Designing a minibinder against a Nocardia terpenica DUF222 protein

The target is a DUF222 domain-containing protein from Nocardia terpenica.

Target sequence: MNDSDTALLPTAHQLMEAIAGKHGDDPLLRTVATLLPLNKQRFMTLGTLLGRELPARAEQIYQAGAVLTSAVVGLSRAAHTIDCLVAQRLMNLPSPPDTPYTTAHVGELAAMLGFFRAREDAGQILGHPPDPSEQTSLCEAYTQLRCQLLAGKLRPRHPGPAPTPTATRQWS

Starting binder sequence: MSSKEILERKIERIAFILFEDAKETGPEPSKRGRKIIKKLEELYDESISDGKRNEILDFILENFE

The two are predicted to dock like this:
Amino acid sequence: MNDSDTALLPTAHQLMEAIAGKHGDDPLLRTVATLLPLNKQRFMTLGTLLGRELPARAEQIYQAGAVLTSAVVGLSRAAHTIDCLVAQRLMNLPSPPDTPYTTAHVGELAAMLGFFRAREDAGQILGHPPDPSEQTSLCEAYTQLRCQLLAGKLRPRHPGPAPTPTATRQWS
Amino acid sequence: MSSKEILERKIERIAFILFEDAKETGPEPSKRGRKIIKKLEELYDESISDGKRNEILDFILENFE
Repeated sequence: MNDSDTALLPTAHQLMEAIAGKHGDDPLLRTVATLLPLNKQRFMTLGTLLGRELPARAEQIYQAGAVLTSAVVGLSRAAHTIDCLVAQRLMNLPSPPDTPYTTAHVGELAAMLGFFRAREDAGQILGHPPDPSEQTSLCEAYTQLRCQLLAGKLRPRHPGPAPTPTATRQWS
Repeated sequence: MSSKEILERKIERIAFILFEDAKETGPEPSKRGRKIIKKLEELYDESISDGKRNEILDFILENFE
């Protein structure tokens, strides 16, 4: 692995450090860092709306709907920004003309890591941390995707237009 | 997809309905919003199963989405 490959896409370790708030000036890693507070918001409001928390009052339930929607939209927008940056960084990487596009998005994998970390932080406080094999599996999936993208064996999926709050349609 | 992920996706769809309601009516829920909230309050039953949670969420989606 050479330094130019590392500069194009972060490693799984760099993603986890960025989620934990340990990042430099890299715009991709700064966007990754926004995933944790959004996922904490998502985790907590899912708990409220699914009746997994202390009983909420009607006002809290109503407000939780808006808060969860804002978190989901924010996560989709951050994931889209990550995918745009990945596509930009890889656009000059040579690949054969029949190279397939990935079915997975880097932004989606990063958001899933952020959600695991949010659950881990909550579970540590409550004494019920999630199964660490989920993080291992996500990191392995990202590392495989990163290697195939850098090798030119997959092209990054085109990120499309920026997400909007009209998300009643299921896009992925 | 796990049964947990199915429940979470359903609740995110319901959250969007409440979000749209709040955009139109402000902090006070509409009549529809109040019905959805009342049904969601059933999820705080101590003995509720994931199967019953699914039924409650499906009812909301079938009647209010």

Every structure and binding effect described here is a computed prediction, and none has been measured.

1. What does glutamine in place of Lys4, in the binder's first helix, do to the starting design? Prediction: It is expected to enhance affinity. Lys4 holds a positive charge near the target's Arg52 and Arg119, whereas neutral glutamine forms a hydrogen bond with Arg52. The gain probably comes from trading repulsion for a favorable polar contact. This variant becomes the reference, the best design so far, on which the next mutation is made.

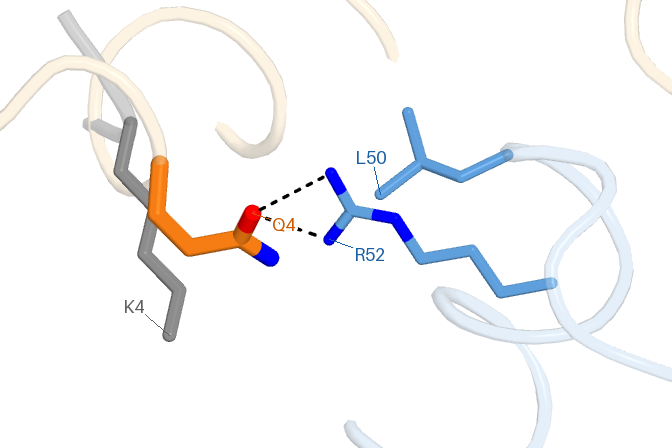
Glutamine (orange) in place of Lys4 (gray), with the target's Leu50 and Arg52 in blue. Here and below, any dashes link polar atoms that lie close in one sampled model; only those that persist from model to model count as bonds in the text.

2. How does leucine in place of Phe16 fare, farther along the same helix? Prediction: The mutation is predicted to be neutral, so the reference stays. Leucine keeps the backbone hydrogen bond to the target's Thr69 and still rests against Pro165 and Arg169, giving up only Thr166. A sizeable hydrophobic side chain seems sufficient here, even without a ring.

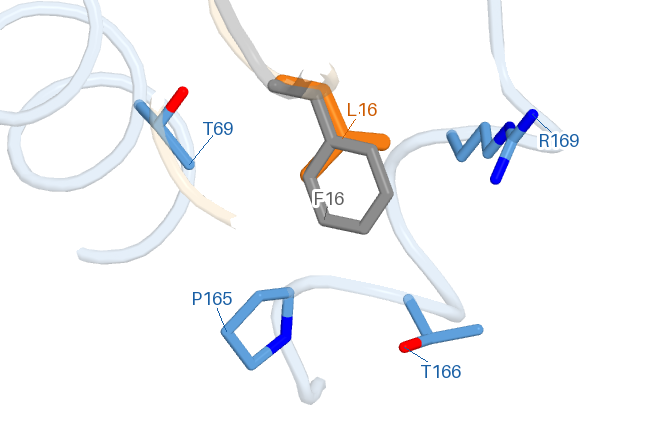
Leucine in place of Phe16, beside the target's Thr69, Pro165, Thr166 and Arg169.

3. What follows from valine in place of Ala15, also in the first helix? Prediction: The variant scores far below the reference and is dropped. Alanine lies against the target's Gly65 and Leu68, with a backbone hydrogen bond to Thr69. With valine, no reliable binding arrangement emerges. Glycine lets a neighboring helix come very close, which likely leaves no room for valine's extra methyl groups.

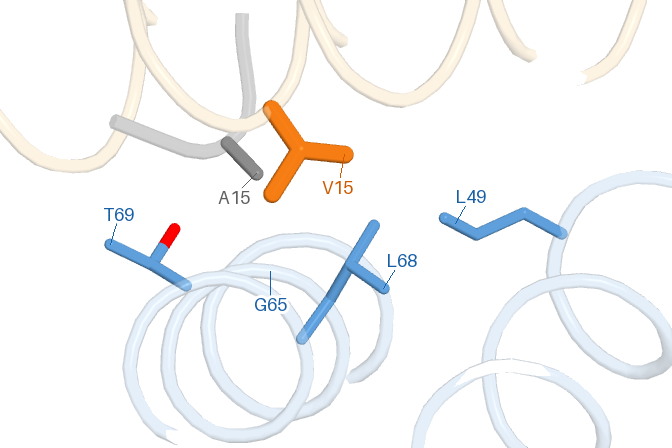
Valine in place of Ala15, with the target's Gly65, Leu68 and Thr69.

4. And what of valine in place of Ile37, in the second helix? Prediction: Affinity is expected to stay about the same, and the reference keeps isoleucine. Both side chains touch the target's Ala58, Ile61 and Tyr62. Valine is a carbon shorter but branches next to the backbone just as isoleucine does, which may preserve the fit.

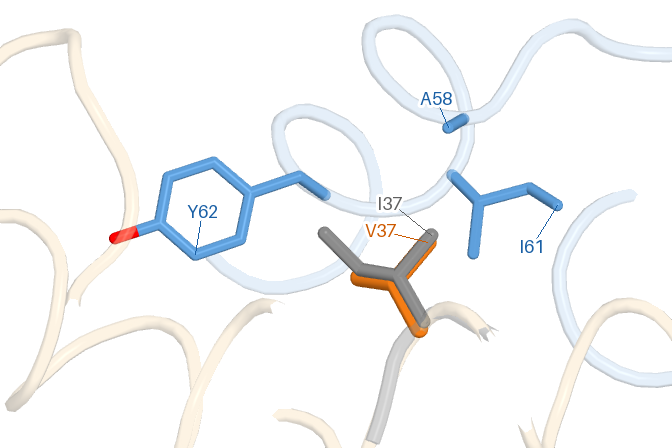
Valine in place of Ile37, near the target's Ala58, Ile61 and Tyr62.

5. What happens with valine in place of Leu18 together with arginine in place of Leu43? Prediction: The pair is predicted to be strongly deleterious, and neither is kept. In the reference, Leu18 on the first helix meets the target's Tyr62 and Gly65, while Leu43 on the second meets the target's Leu50. The variant cannot be placed on the target with confidence. A charge beside a hydrophobic residue could be responsible, as could valine's shorter reach, but this step cannot separate them.

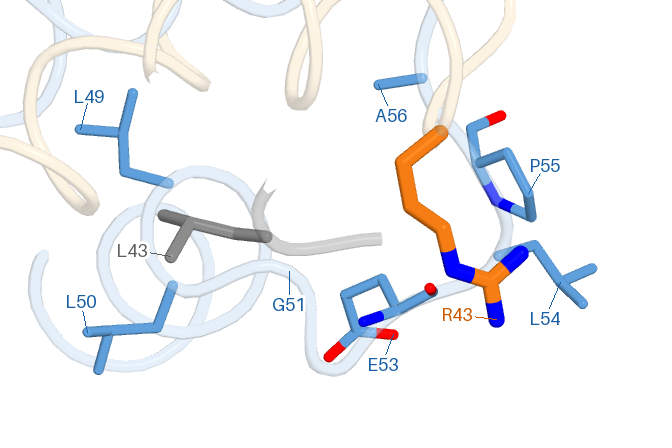
Arginine in place of Leu43, overlaid on the earlier pose near the target's Leu49, Leu50 and Gly51.

6. How does the first helix respond to glycine in place of Phe19? Prediction: This is expected to reduce affinity greatly, so phenylalanine stays. Its ring covers the target's Ala66, Thr69 and Pro165, whereas glycine only grazes Gly65, Ala66 and Thr69. The binder's Glu12 also trades contact with the target's Val72 for Leu46. Lost hydrophobic packing is the likely cost, and glycine's flexibility may weaken the helix too.

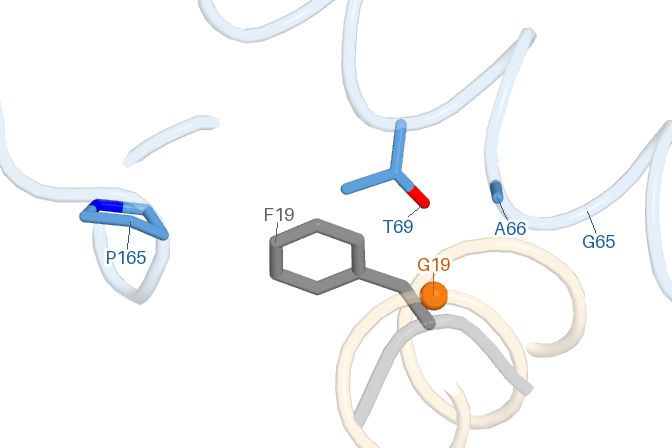
Glycine in place of Phe19, with the target's Gly65, Ala66, Thr69 and Pro165.

7. What is the effect of phenylalanine in place of Tyr44, in the second helix? Prediction: It scores far below the reference and is set aside. Tyrosine hydrogen bonds to the backbone of the target's Thr48 and leans on Gly51 and Pro55. Phenylalanine, lacking the hydroxyl, loses that bond and settles against Gly51, Leu54, Ala56 and Ile61. Since the ring still finds nonpolar partners, the hydroxyl's anchoring role appears to be what matters.

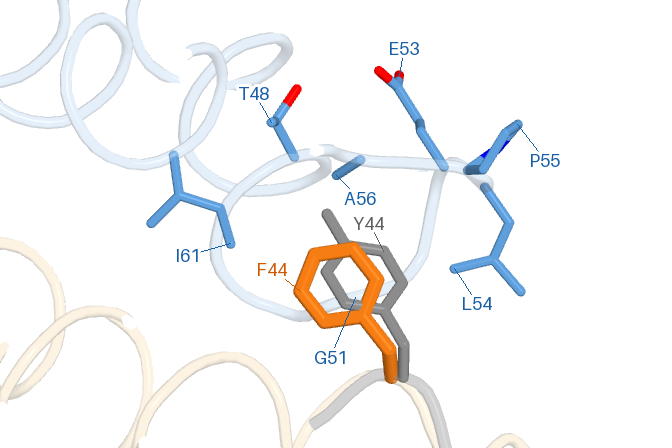
Phenylalanine in place of Tyr44, among the target's Thr48, Gly51, Leu54, Pro55, Ala56 and Ile61.

8. What does tryptophan in place of Glu12 do in the first helix? Prediction: A large loss of affinity is expected, and the reference stands. Glutamate forms a salt bridge with the target's Arg42 and lies along Leu68 and Val72. The tryptophan variant yields no dependable model of the complex. Its uncharged ring cannot make the salt bridge and may also be too bulky for the site.

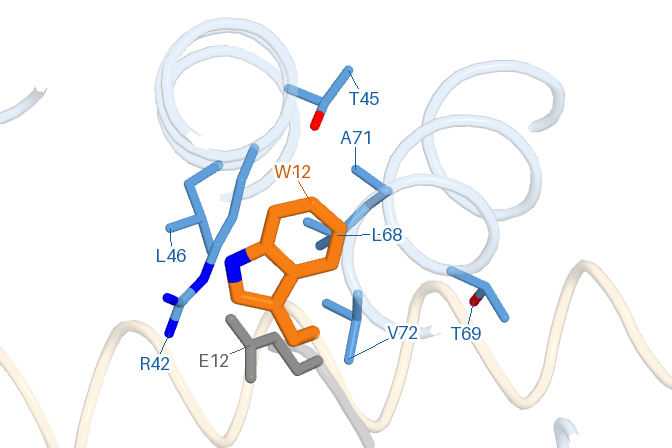
Tryptophan in place of Glu12, overlaid on the earlier pose beside the target's Arg42, Leu68 and Val72.

9. How do threonine in place of Phe16 and glycine in place of Glu28 fare together? Prediction: They are predicted to be deleterious and are not carried forward. Threonine retains the backbone hydrogen bond to the target's Thr69 but loses the packing against Pro165, Thr166 and Arg169. Binder position 28, in a loop, only brushes the target's Tyr62 either way. The contacts point toward position 16, although a more flexible loop could also contribute.

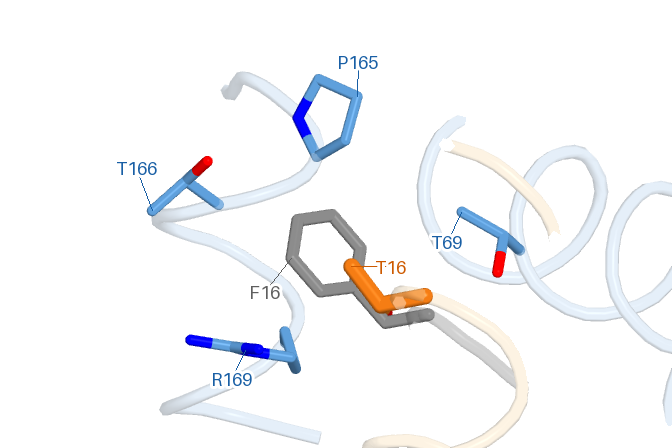
Threonine in place of Phe16, with the target's Thr69, Pro165, Thr166 and Arg169.

10. Back in the second helix, what comes of leucine in place of Ile37? Prediction: The design scores far below the reference, so isoleucine remains. Isoleucine sits against the target's Ala58, Ile61 and Tyr62, but with leucine the binder's placement becomes uncertain. Because valine is tolerated and leucine is the same size as isoleucine, the branching of the side chain seems to matter, though no new contacts are available to confirm this.

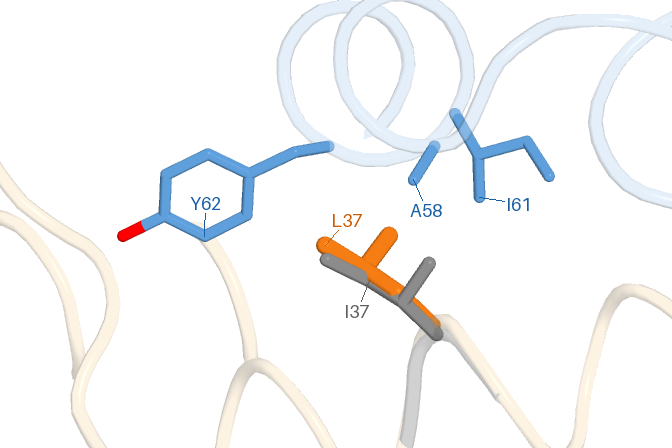
Leucine in place of Ile37, overlaid on the earlier pose with the target's Ala58, Ile61 and Tyr62.

11. One turn along, what about arginine in place of Leu40? Prediction: This mutation is expected to reduce affinity sharply and is discarded. Leucine makes a hydrophobic contact with the target's Ile61, and the arginine variant has no convincing bound arrangement. A long, charged side chain is probably hard to accommodate against this nonpolar surface.

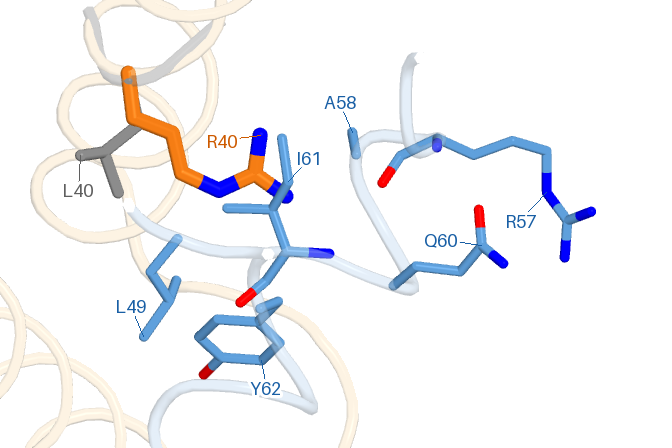
Arginine in place of Leu40, overlaid on the earlier pose near the target's Leu49, Arg57 and Ile61.

12. What does lysine in place of Ala22 do, late in the first helix? Prediction: It is predicted to be beneficial, and the variant becomes the reference. Both residues rest against the target's Tyr62 and make a backbone hydrogen bond to it, so the contacts do not explain the gain. Lysine's long carbon chain might cover the ring more fully, but that is conjecture.

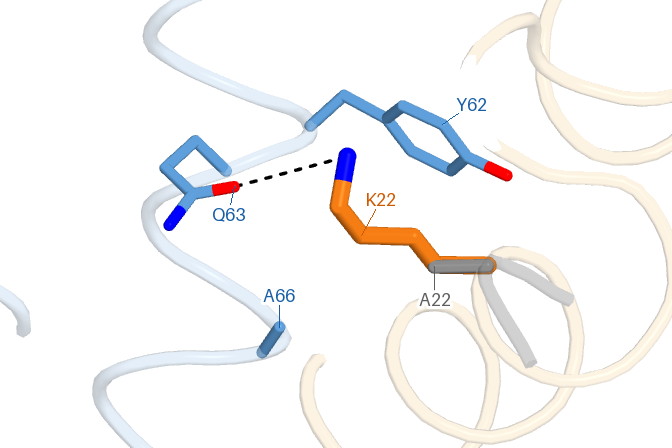
Lysine in place of Ala22, beside the target's Tyr62, Gln63 and Ala66.

13. How does methionine in place of Pro29 fare, in the loop after the first helix? Prediction: It scores below the reference, which keeps proline. Proline touches the target's Tyr62, and methionine reaches Ala58 and Glu59 as well, while the binder's Tyr44 loses contact with the target's Ala56. Proline's rigidity may shape the loop in a way that is worth more than the added reach.

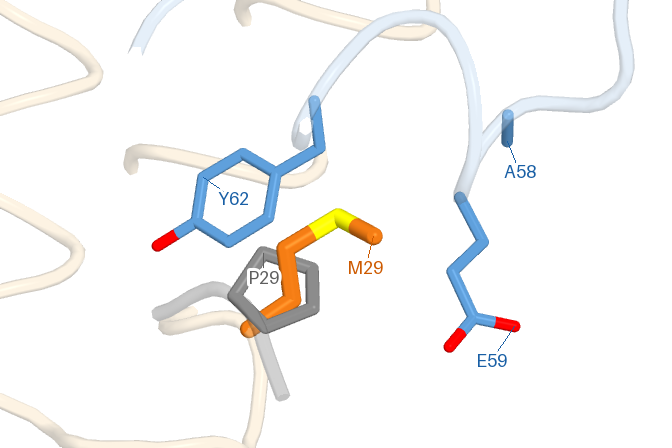
Methionine in place of Pro29, with the target's Ala58, Glu59 and Tyr62.

14. What follows from proline in place of Arg13, in the first helix? Prediction: This is predicted to be highly deleterious and is not kept. Arginine has no lasting contact with the target. Proline touches the target's Leu68, but the whole binder shifts: its Gln4 loses the hydrogen bond to the target's Arg52 and contact with His128, and its Glu8 leaves the target's Leu46. Proline cannot donate a backbone hydrogen bond and probably distorts the helix that carries these residues.

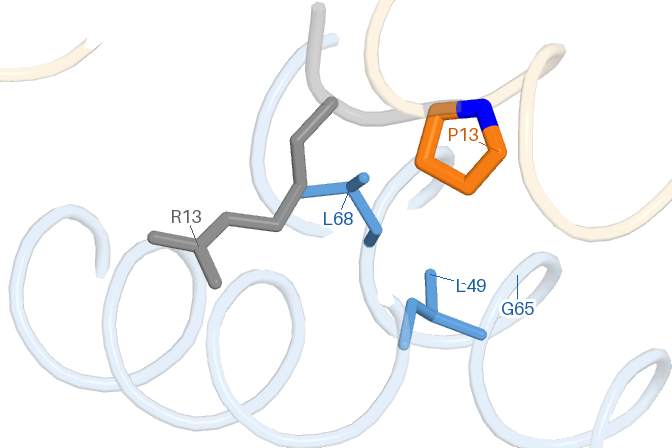
Proline in place of Arg13, with the old binder overlaid on the new pose near the target's Leu49, Gly65 and Leu68.

15. Near the start of that helix, what is the effect of methionine in place of Ser3? Prediction: The variant scores about level with the reference, which is unchanged. Neither residue engages the target consistently. Elsewhere, the binder's Gln4 gains contact with the target's Leu126, and the binder's Arg53 touches the target's Arg52 and hydrogen bonds to the backbone of Gly51. These additions bring no evident predicted benefit.

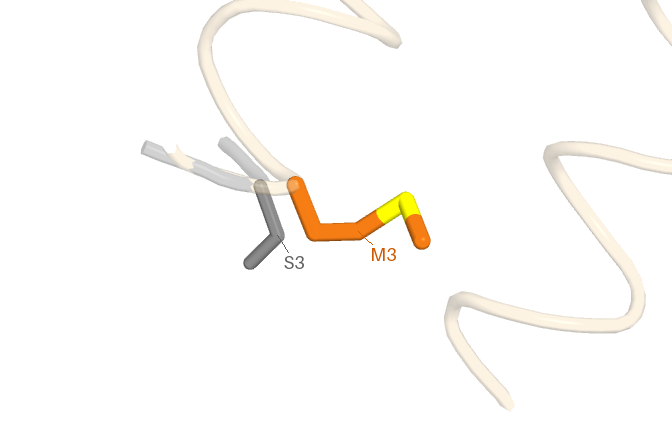
Methionine in place of Ser3, with no target residue close enough to be drawn.

16. What happens with aspartate in place of Phe16? Prediction: It is expected to reduce affinity, so phenylalanine is retained. Aspartate keeps the backbone hydrogen bond to the target's Thr69, adds another hydrogen bond to it and forms a salt bridge with Arg169. However, the packing against Pro165, Thr166 and Arg169 disappears. Given that leucine is tolerated, hydrophobic coverage seems more valuable here than polar bonds, which must compete with water.

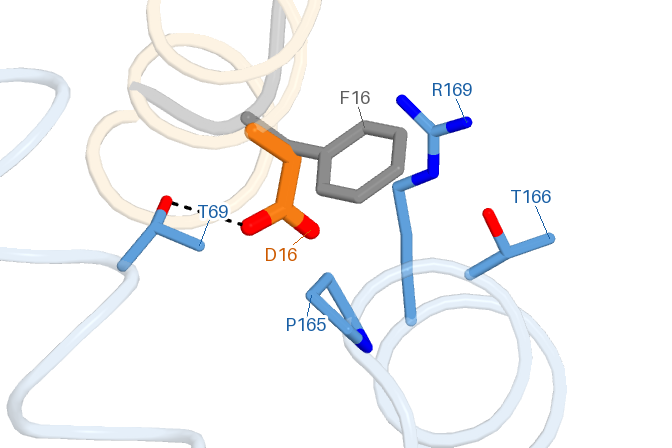
Aspartate in place of Phe16, near the target's Thr69, Pro165, Thr166 and Arg169.

17. How does the first helix take tyrosine in place of Glu8 along with alanine in place of Ile11? Prediction: Together they are expected to enhance affinity, and both enter the reference. Glu8 touches the target's Leu46 and forms a salt bridge with Arg119; tyrosine gives up the bridge and lies against Leu46, Leu50 and Phe115. Ile11 meets the target's Leu46, Leu49 and Leu50, while alanine reaches only Leu50. The binder's Arg53 also gains contact with the target's Arg52, and Gln4 parts from the target's His128. Alanine may make room for the ring on this hydrophobic patch, but neither mutation is tested alone.

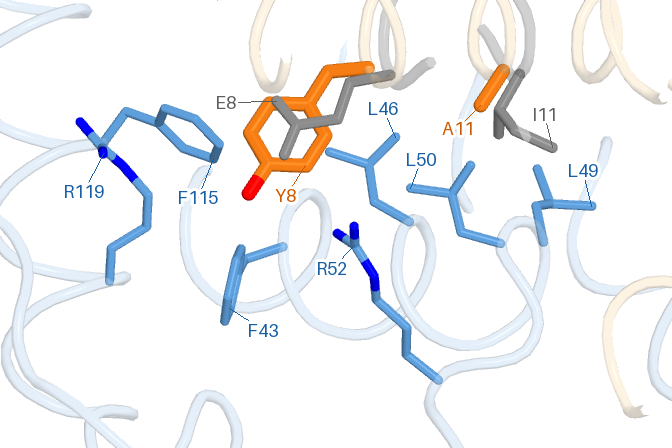
Tyrosine in place of Glu8 and alanine in place of Ile11, with the target's Leu46, Leu49, Leu50, Phe115 and Arg119.

18. What does glutamate in place of Arg9 do in the same helix? Prediction: The charge reversal is predicted to be neutral, and the reference keeps arginine. Arg9 only skims the target's Ser172, and glutamate finds no steady partner. The position appears too peripheral for its charge to matter much.

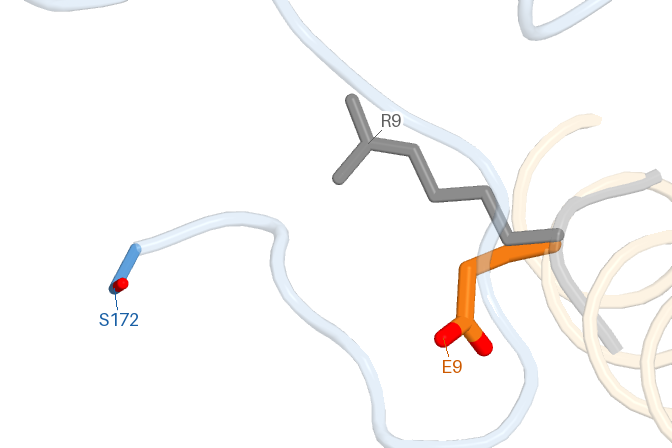
Glutamate in place of Arg9, with the target's Ser172.

19. How does aspartate in place of Glu12 compare? Prediction: It scores below the reference and is not adopted. Glutamate's salt bridge to the target's Arg42 and its packing against Leu68 and Val72 give way to glancing contacts with Leu46, Leu68 and Arg169. A new contact between the binder's Leu7 and the target's Leu50 does not make up the difference. Aspartate has the same charge but is a carbon shorter, which suggests that the charge needs glutamate's reach.

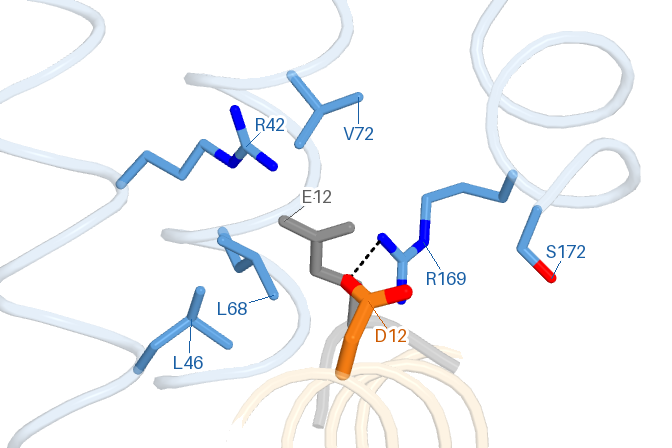
Aspartate in place of Glu12, among the target's Arg42, Leu46, Leu68, Val72 and Arg169.

The best design overall is the reference from step 17, whose predicted binding is far better than that of the starting design. It carries glutamine in place of Lys4, tyrosine in place of Glu8, alanine in place of Ile11 and lysine in place of Ala22.

Final binder sequence: MSSQEILYRKAERIAFILFEDKKETGPEPSKRGRKIIKKLEELYDESISDGKRNEILDFILENFE

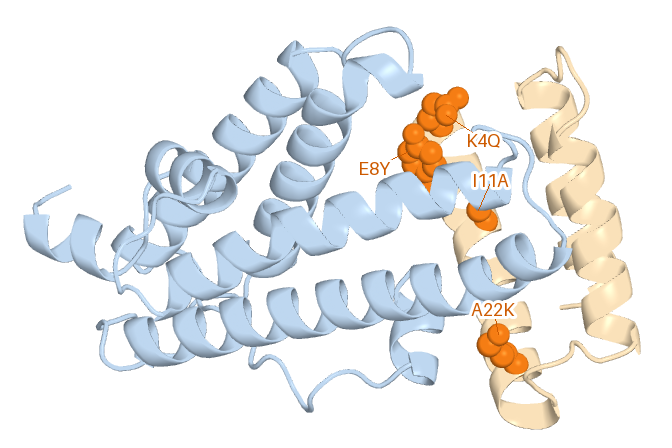
The final complex, with the target in pale blue, the binder in pale orange and the side chains that differ from the start as orange spheres.

What, then, does this target want from a binder? The predictions favor a closely fitted, largely hydrophobic face on the first two helices. On the first, that means a small Ala15 against the target's Gly65 and Leu68, a large hydrophobe such as phenylalanine or leucine at position 16, and Phe19 over the target's Ala66 and Thr69. Tyr8 and Ala11 are favored as a pair at the patch formed by the target's Leu46, Leu50 and Phe115. On the second helix, isoleucine or valine at position 37 and leucine at position 40 suit the surface around the target's Ile61. The binder's Leu18 and Leu43 are best kept, although they are only tested together.

The predictions also favor a few well-placed polar groups: neutral Gln4 by the target's Arg52, Glu12 reaching the target's Arg42, Lys22 alongside the target's Tyr62, and the hydroxyl of Tyr44 bonded to the backbone of the target's Thr48. They disfavor added bulk at binder position 15, leucine at 37, aspartate or arginine where hydrophobes pack at 16 and 40 respectively, proline or glycine within the first helix, and methionine in place of the loop's Pro29. Extra contacts alone do not assure better predicted affinity; shape, reach and a well-held backbone appear to count for more.